User: How does an antibody grip a site that mixes acidic loops with small hydrophobic patches? The target is a ribonuclease H1 N-terminal domain-containing protein from Boletus edulis BED1.

Target sequence: MPVVTAPPVPTLLDSPVTTVKVNGQTIYRKTYKGTDFDVPKEDSEGPFYVITKGYRIGIIDNWGVASDAVTGVSGAVFCKVDTMEAALAKMLRAIDSKAAKVLEKK

Starting Fv: VH: QVQLQQPGADLVRPGVSVKLSCKASGYNFTYYKINWVKQRPGQGLEWIGMISPDNGKTRLSQKFKDKATLTVDKSSSTAYMQLSSPTSEDSAVYYCARKRLFIPQLVYWGQGTLVTVSA VL: DIVLTQSPASLTVSLGQRATISCRASKSLRSNSNINLEWYQQKPGQPPKLLIYRASNLLSGIPARFSGSGSRTDFTLTINPVEADDVATYYCQQYLKKLITFGGGTKLEIK

The two are predicted to dock like this:
């Protein structure tokens, strides 16, 4: 699909969001090139933690939840960004470069 | 395909509350807020407020806090706006609209319901 | 509350010429690196249609003759060249602190 005047991120913003319940908690997910990743609620104002390697991958807007995805994990990769657009760009770039990976607990 | 379906018209007597509907399809209803917008004939757009279908929480503009009540029915993917104590000032087209993900752009609009409050 | 003041209220231009529509905000619309100002087109009997988001970004599928500019409080929608299909009312919109406000609208007509 050609990019007209806007970055690819706006096109991904229109793609489906699915809802998953895990241990009574609602988790929202999107899929890009076959890879599922977490997204925060629709009106999140951050902070945004982008986890590209961890027990969960995606964009999480709560440090307590984000830390659970990376704590006790060798090789975890994550960062904090200021905007959802930047978070999506980082997540999509990690998926494109095949650097995104769900890590297993030992 | 995202769609917001609204009835075309509603004739209302003064003082008798009316409940407008907006049936959503083609997307995850509980994830996206539904916004309501008023437009009187020949006038501009006025934002009424929005509702989160997931938890029922609302945010209303100050002008409409005592006029409009927003609700949802998750099982039917339908959002509602109730107008209390209608007067001729409430005669208008009422739109429901949905934002794009994470950006407050109203991209998906219903066709609007024309409410006429009879004299 | 943030007030958006559009000018002019009505604008008549010839086909092929430039139309310029102004929107002024009562407070800065800049929040960190974001400018939350949108432009909508509304034709009679239709709901509004998004043209421009974040002041200057053209939505996919909107003709390149539409453009937006501005910063903080002063914003402009430009249509160049104006075509017959552009007869409509144009609204600016802001979103700051989870509140939405629309401008009063600018009606574009062609001579």
């Amino acid at each position: 699909m050609p990019v007209v005047t806007a970055p690819p991120v706006p096109t991904l913003l229109d793609s489906p969001v699915t809802t998953v319940k895990v241990n009574g908690q609602t988790i929202y997910r999107k899929t890009y090139k076959g890879t599922d990743f977490d997204v925060p609620k629709e009106d999140s104002e951050g902070p945004f933690y982008v986890i590209t390697k961890g027990y969960r991958i995606g964009i999480i807007d709560n440090w307590g939840v984000a830390s659970d995805a990376v704590t006790g994990v060798s090789g975890a990769v994550f960062c904090k960004v200021d905007t959802m657009e930047a978070a999506l760009a980082k997540m999509l770039r990690a998926i494109d470069s095949k650097a995104a990976k769900v890590l297993e607990k030992k | 395909q995202v769609q917001l379906q609204q009835p075309g018209a509603d004739l209302v007597r003064p003082g008798v509350s009316v409940k407008l509907s907006c049936k959503a399809s083609g997307y995850n209803f509980t994830y996206y807020k539904i916004n309501w917008v008023k437009q009187r004939p020949g006038q501009g757009l006025e934002w009424i407020g929005m509702i989160s279908p997931d938890n029922g929480k609302t945010r209303l503009s100050q002008k409409f806090k005592d006029k409009a009540t927003l609700t949802v029915d998750k099982s039917s993917s339908t959002a509602y706006m109730q107008l209390s104590s209608p007067t001729s000032e409430d005669s208008a087209v009422y739109y429901c609209a949905r934002k794009r993900l994470f950006i407050p752009q109203l991209v998906y609009w219903g066709q609007g319901t024309l409410v006429t409050v009879s004299a | 509350d943030i007030v958006l003041t559009q000018s002019p209220a009505s604008l008549t231009v010839s086909l092929g010429q430039r139309a310029t529509i102004s929107c002024r905000a009562s407070k800065s619309l800049r929040s960190n690196s974001n400018i939350n100002l949108e432009w909508y087109q509304q034709k009679p009997g239709q709901p509004p249609k998004l043209l421009i988001y974040r002041a200057s970004n053209l939505l996919s599928g909107i003709p390149a003759r539409f453009s937006g500019s501005g910063s903080r409080t002063d914003f402009t929608l430009t249509i160049n060249p104006v075509e017959a299909d552009d007869v409509a009312t144009y609204y600016c919109q802001q979103y700051l602190k989870k509140l939405i406000t629309f401008g009063g609208g600018t009606k574009l007509e062609i001579k």

Model: It has to find partners for the carboxylates it buries while fitting the nonpolar surface nearby. In the starting model, the target's E42, D43 and E85 form salt bridges with the antibody, while V17, P40 and M84 meet aromatic rings. Every structure and outcome here is computed, and none has been checked by experiment.

Numbering runs sequentially along each chain. Antibody residues carry VH or VL, and unlabelled residues are the target's.

User: What does VH K33→N do? The lysine in CDR-H1 lies against D43 and forms a salt bridge with it.

Model: This variant is expected to be a stronger binder and becomes the baseline. The asparagine hydrogen-bonds to D43 and, through its backbone, to E42. VH Y31 gains contact with V39 and P40, and VH S52 bonds to K41. A shorter side chain probably lets the target loop settle closer.

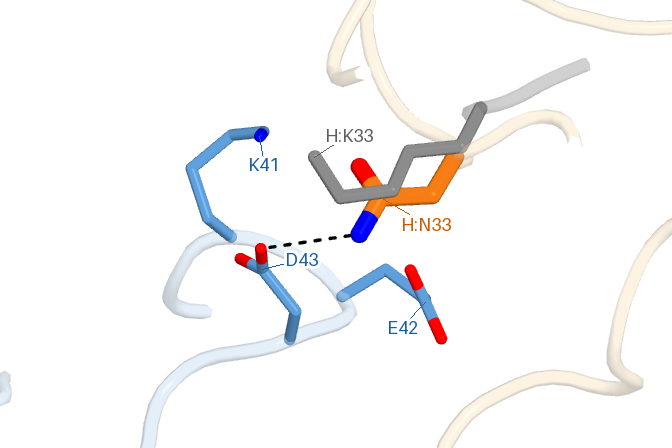
VH K33→N beside target K41, E42 and D43, with the old side chain gray, the new one orange and target residues blue. These views use one predicted model apiece and draw its polar contacts as dashes; the text counts only contacts that most of the models share.

User: And VL N32→K, where the CDR-L1 asparagine only grazes D82?

Model: Predicted affinity is essentially unchanged, so the baseline stays. The lysine also just brushes D82, apparently too loosely for its charge to matter.

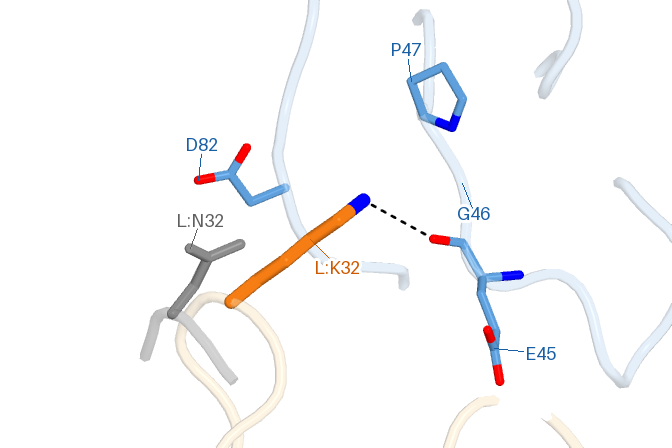
VL N32→K near target E45, G46, P47 and D82, with the old binder laid onto the new pose.

User: VL L99 in CDR-L3 has no lasting contact with the target. What about VL L99→I?

Model: The replacement is predicted to be tolerated, without benefit, and is not kept. Isoleucine stays clear of the target too.

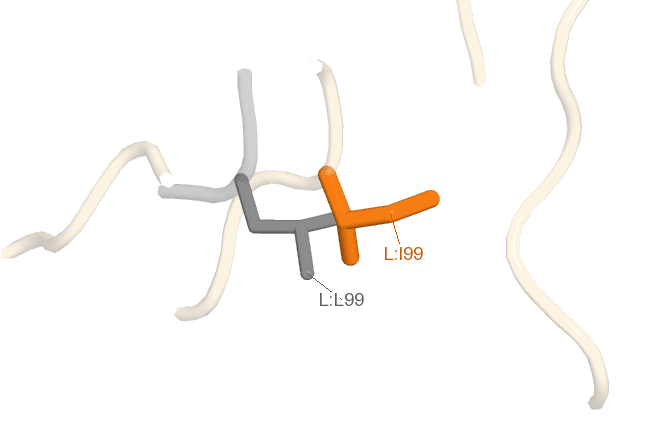
VL L99→I, with no target residue close enough to draw.

User: Consider VH Y31→R/VH L101→G/VL K98→R. The tyrosine covers V17, Y28 and V39 through E42, and bonds to the P40 backbone. The leucine touches K30, while the lysine pairs with D43 and touches E45.

Model: Predicted affinity decreases sharply. No reliable pose emerges, so the new contacts are unknown. Losing the broadly packed ring is a plausible cause, but the replacements cannot be separated.

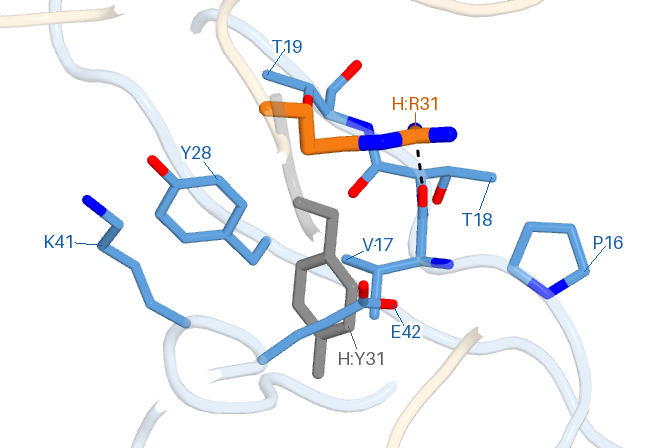
VH Y31→R with target residues including V17, Y28, K41 and E42.

User: How about VH Y31→W/VH R100→T/VH Y108→N? Besides that same tyrosine, it changes a CDR-H3 arginine resting on L13 and a tyrosine skimming D14.

Model: This is expected to be a much weaker binder, again with no dependable pose. Tryptophan may be too large for its place, though either accompanying replacement could be responsible.

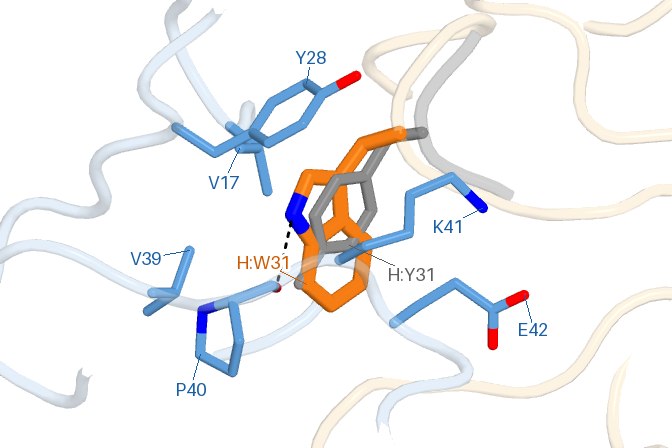
VH Y31→W with target V17, Y28 and V39 through E42.

User: What happens with VH L101→A alone? That CDR-H3 leucine leans on K30.

Model: It is expected to enhance affinity, and it joins VH N33 in the baseline. Alanine sits against E42, while VH R100 gains contact with D14 and VH F102 with L13 and P40. Less bulk seems to let the neighbouring residues seat more closely.

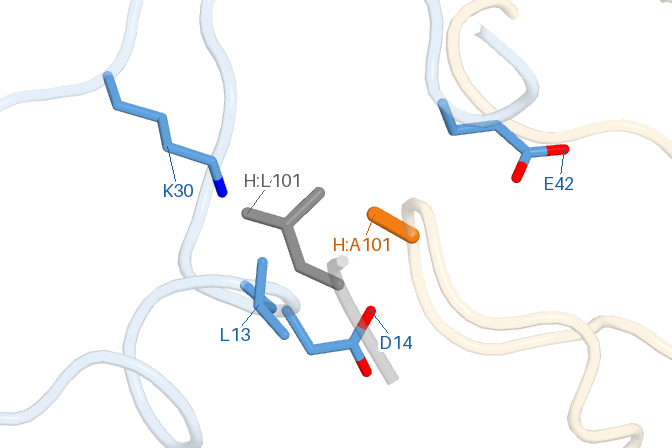
VH L101→A among target L13, D14, K30 and E42.

User: VH Y32 hydrogen-bonds to D14 and rests against E42. What does VH Y32→N do?

Model: The replacement is expected to hurt. Asparagine keeps the E42 contact but loses the bond to D14, probably because it is too short to span both.

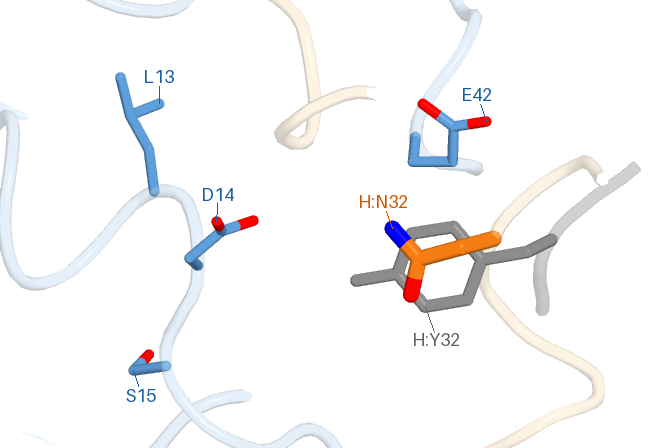
VH Y32→N near target L13, D14, S15 and E42.

User: And VH T30→R/VH R100→E/VL Y95→S? The threonine's backbone bonds to Y28, the arginine lies against D14, and the tyrosine lightly touches D43 and E45.

Model: Together they are predicted to be very damaging. VH R30 lands near the like-charged K21, VH E100 touches L13 instead of D14, and VL S95 has no stable contact. The salt bridge from VH K99 to E42 also disappears. Poorly matched charges may contribute, though no replacement is isolated.

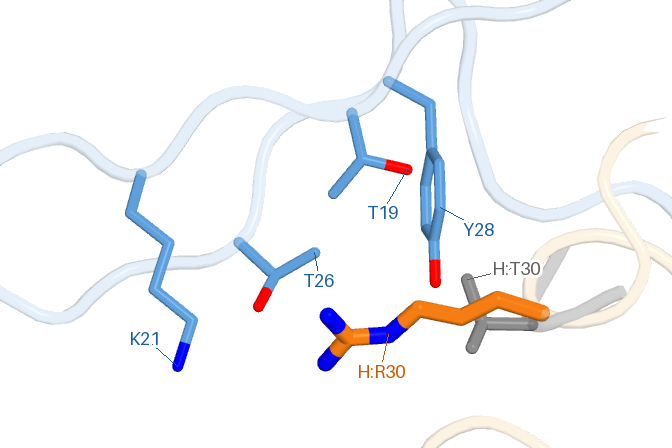
VH T30→R near target T19, K21, T26 and Y28.

User: What about VH F102→Y? This CDR-H3 ring contacts L13, P40, K41, E42, S44 and M84, and its main chain bonds to that of E42.

Model: Predicted affinity decreases. Tyrosine adds a hydrogen bond to the P40 backbone, but its S44 contact goes, as does the bond from VH S52 to K41. Burying a hydroxyl in this partly hydrophobic pocket may cost more than the new bond returns.

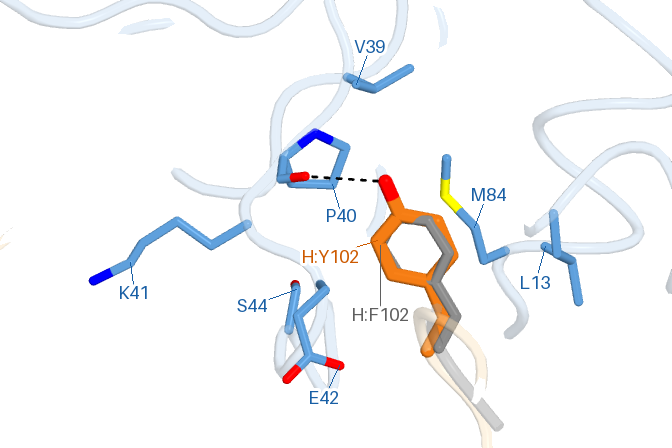
VH F102→Y among target L13, V39 through E42, S44 and M84.

User: How does VH Y31→R/VH R100→M/VL K97→R fare? The tyrosine spans V17, Y28 and V39 through E42, the arginine touches D14, and the lysine grazes E45.

Model: It is expected to reduce affinity greatly. VH R31 keeps V17, Y28 and E42 but lets go of V39 through K41, and VH N28 loses its bonds to V17 and T19. VH M100 touches P10, while VL R97 stays marginal. Arginine may be a poor stand-in for the ring, although it is not tested alone.

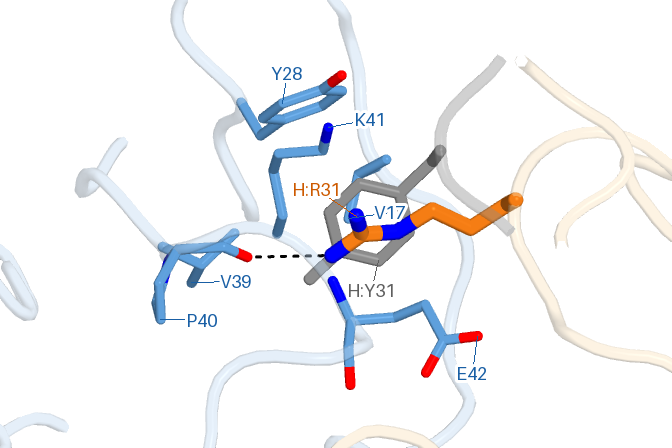
VH Y31→R with target V17, Y28 and V39 through E42.

User: Take VH N33→Y/VL N32→R/VL N34→T. VH N33 bonds to K41, E42 and D43, while the VL asparagines skim D82 and T83, respectively.

Model: A far weaker binder is expected. VH Y33 still bonds to E42 and D43 but not K41, and VH Y31 loses V39 and P40. Both VL replacements make only glancing contact. Bulk at VH 33 may hold the target loop away, though the VL changes could contribute.

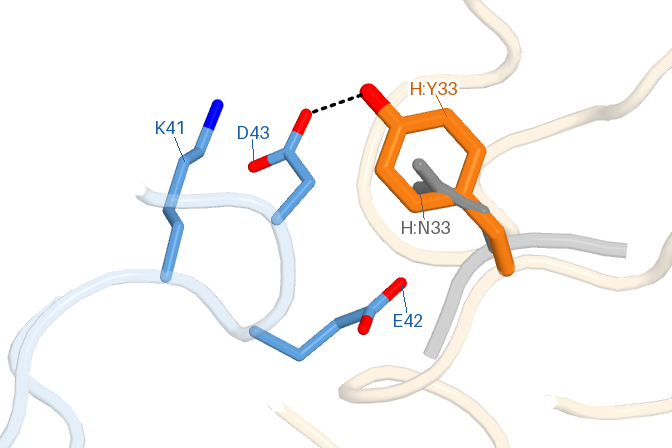
VH N33→Y beside target K41, E42 and D43.

User: And VH Y31→E/VL R54→M/VL Y95→H? These replace the ring over V17 and Y28, the CDR-L2 arginine paired with E85, and a tyrosine brushing D43 and E45.

Model: The combination is expected to hurt badly, and it yields no trustworthy pose. Adding a carboxylate near E42 while removing the partner of E85 could both be costly, but that is inferred from chemistry alone.

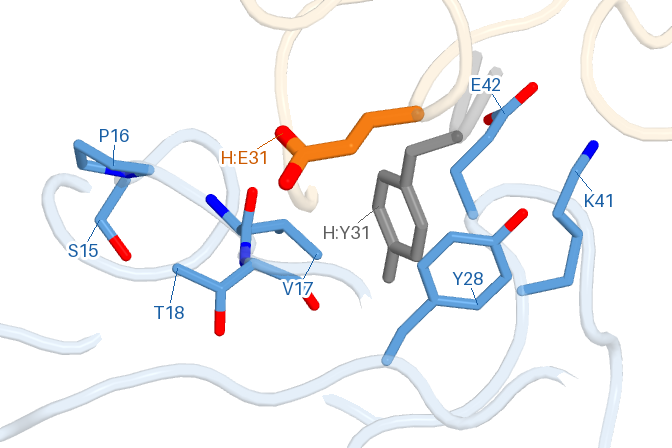
VH Y31→E near target V17, Y28, K41 and E42, with the variant laid onto the earlier design's pose.

User: What about just VH Y31→F? The tyrosine has its broad contact patch and bonds to P40 and K41.

Model: This is predicted to be tolerated, with no gain, so the baseline keeps tyrosine. Phenylalanine loses P40 but retains the rest of the patch and the backbone bond to K41. The ring appears to matter more than the hydroxyl.

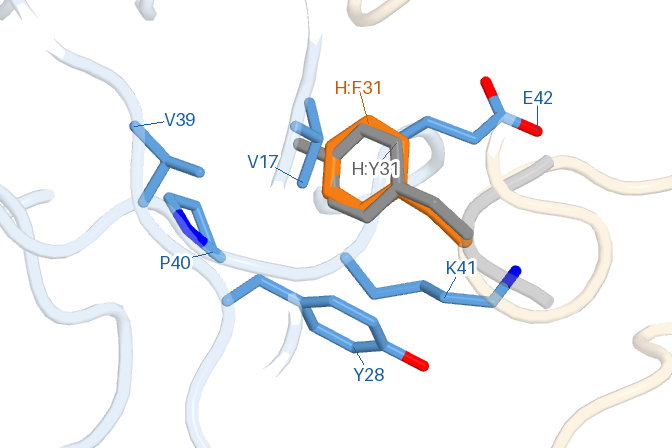
VH Y31→F with target V17, Y28 and V39 through E42.

User: VH N28 in CDR-H1 hydrogen-bonds to T19 and the V17 backbone. What does VH N28→Y do?

Model: Predicted affinity decreases steeply. Tyrosine lies against both residues without bonding to them, and VH Y31 and VH N33 lose their bonds to K41. The small amide probably anchors CDR-H1 at the start of this target strand in a way a ring cannot.

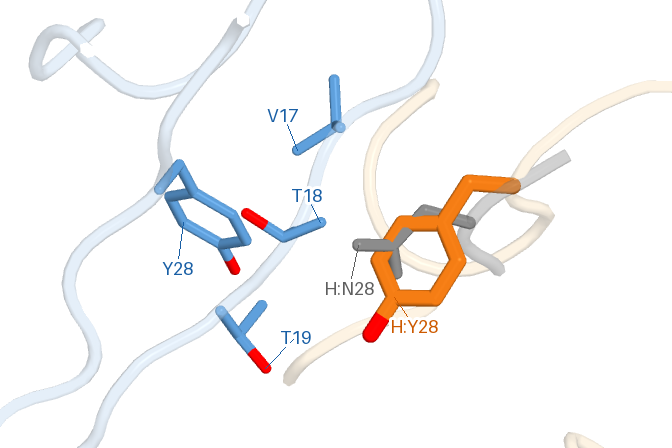
VH N28→Y beside target V17, T18, T19 and Y28.

User: And VH A101→V, where alanine sits against E42?

Model: It is expected to reduce affinity. Valine keeps E42 and adds L13, but VH F102 loses K41. Since leucine also falls behind alanine, there seems to be little room here for a larger side chain.

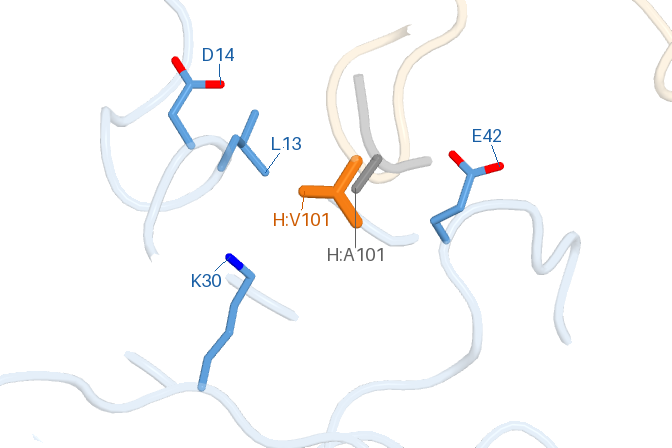
VH A101→V among target L13, D14, K30 and E42.

User: Consider VH N33→K/VL Y95→Q/VL K98→Y. The asparagine bonds to K41 through D43, the tyrosine grazes D43 and E45, and the lysine pairs with D43.

Model: This variant is predicted to be severely damaging. VH K33 forms salt bridges with E42 and D43, yet VH Y31 loses V39, P40 and its bond to K41. Neither VL replacement holds the target. A looser fit and the loss of the VL salt bridge probably both count.

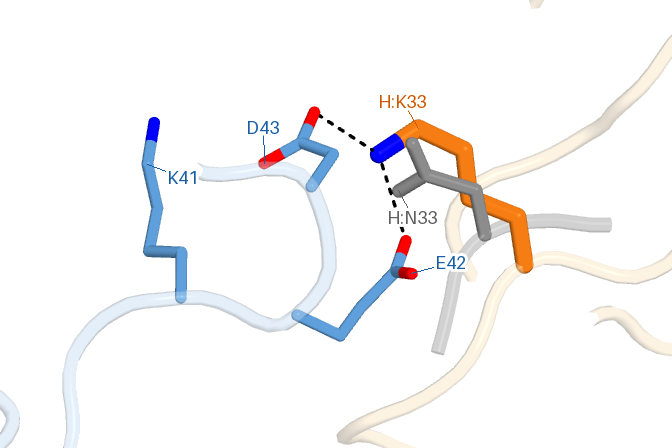
VH N33→K beside target K41, E42 and D43.

User: How about VH R100→Y/VH I103→L/VL N32→K? The arginine touches D14, the isoleucine touches L13, and the asparagine skims D82.

Model: The set is expected to help, and all three enter the baseline. VH Y100 covers P10 and D14, VH L103 covers P10 and L13, and VH Y32 now also lies against D14. VL K32 remains peripheral and makes no predicted difference alone. Better packing around P10 is the likely reason, though credit cannot be divided between the VH replacements.

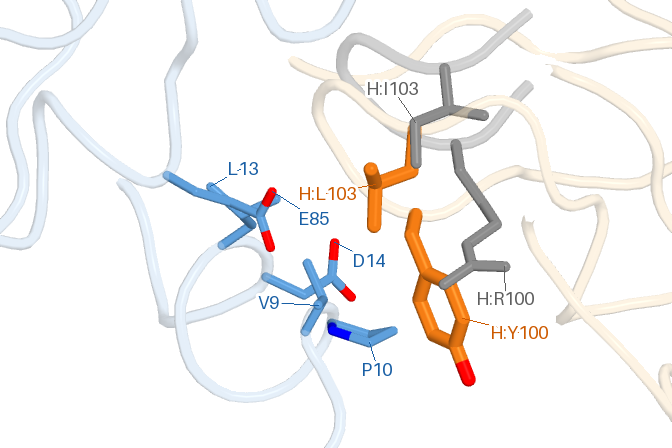
VH R100→Y/VH I103→L near target V9, P10, L13, D14 and E85.

User: And VH N33→K/VH Y100→D/VH F102→Y? The asparagine bonds to K41 through D43, the tyrosine covers P10 and D14, and the phenylalanine sits among L13, P40 and M84.

Model: Predicted affinity decreases markedly, and the pose shifts. VH D100 sits near the like-charged D14, and VH Y102 bonds to P40 but loses L13 and K41. VH K33 pairs with E42 and D43, while VH Y31 again loses V39 and P40. VH K33 and VH Y102 are each disfavored alone, and charge repulsion probably adds to the cost.

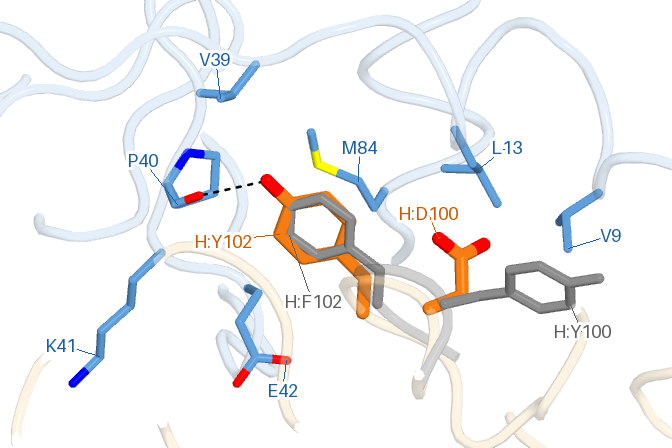
VH F102→Y/VH Y100→D with target residues including L13, P40, E42 and M84.

User: Which design comes out best overall?

Model: The one carrying VH K33→N/VH R100→Y/VH L101→A/VH I103→L/VL N32→K. It is expected to be a much stronger binder than the starting Fv, and its interface is modelled with confidence.

Final Fv: VH: QVQLQQPGADLVRPGVSVKLSCKASGYNFTYYNINWVKQRPGQGLEWIGMISPDNGKTRLSQKFKDKATLTVDKSSSTAYMQLSSPTSEDSAVYYCARKYAFLPQLVYWGQGTLVTVSA VL: DIVLTQSPASLTVSLGQRATISCRASKSLRSKSNINLEWYQQKPGQPPKLLIYRASNLLSGIPARFSGSGSRTDFTLTINPVEADDVATYYCQQYLKKLITFGGGTKLEIK

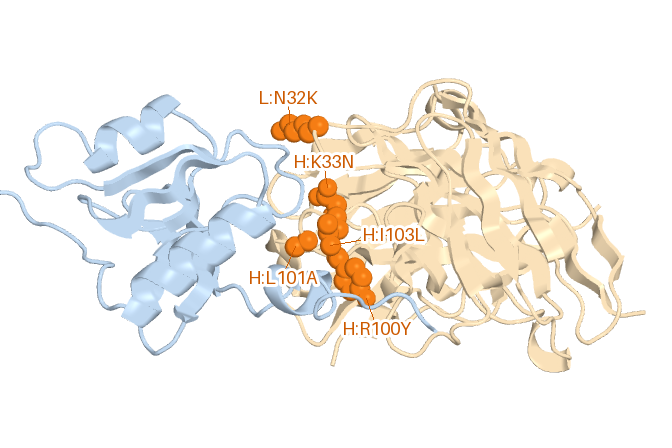
The final complex, with the target pale blue, the binder pale orange and side chains that differ from the start as orange spheres.

User: So what does this target want from a binder?

Model: The predictions favor a close fit by CDR-H1 and CDR-H3 around the target loop from V39 to S44. That means tyrosine or phenylalanine at VH 31, phenylalanine at VH 102, and small hydrogen-bonding asparagines at VH 28 and VH 33. Tyrosine at VH 32 reaches D14, and alanine at VH 101 appears to leave its neighbours room. VH Y100 and VH L103 are favored together over P10, L13 and D14.

The best model also pairs the acids with basic residues: VH R98 with D14, VH K99 with E42, VL K98 with D43 and VL R54 with E85. None of these is tested alone, and lysine at VH 33 shows that a salt bridge need not beat a snug neutral contact.

The predictions disfavor a ring at VH 28, a long side chain at VH 33, a short one at VH 32, extra bulk at VH 101 and a hydroxyl at VH 102. On evidence from combined replacements only, they also argue against charge at VH 31, acids at VH 100 and arginine facing K21.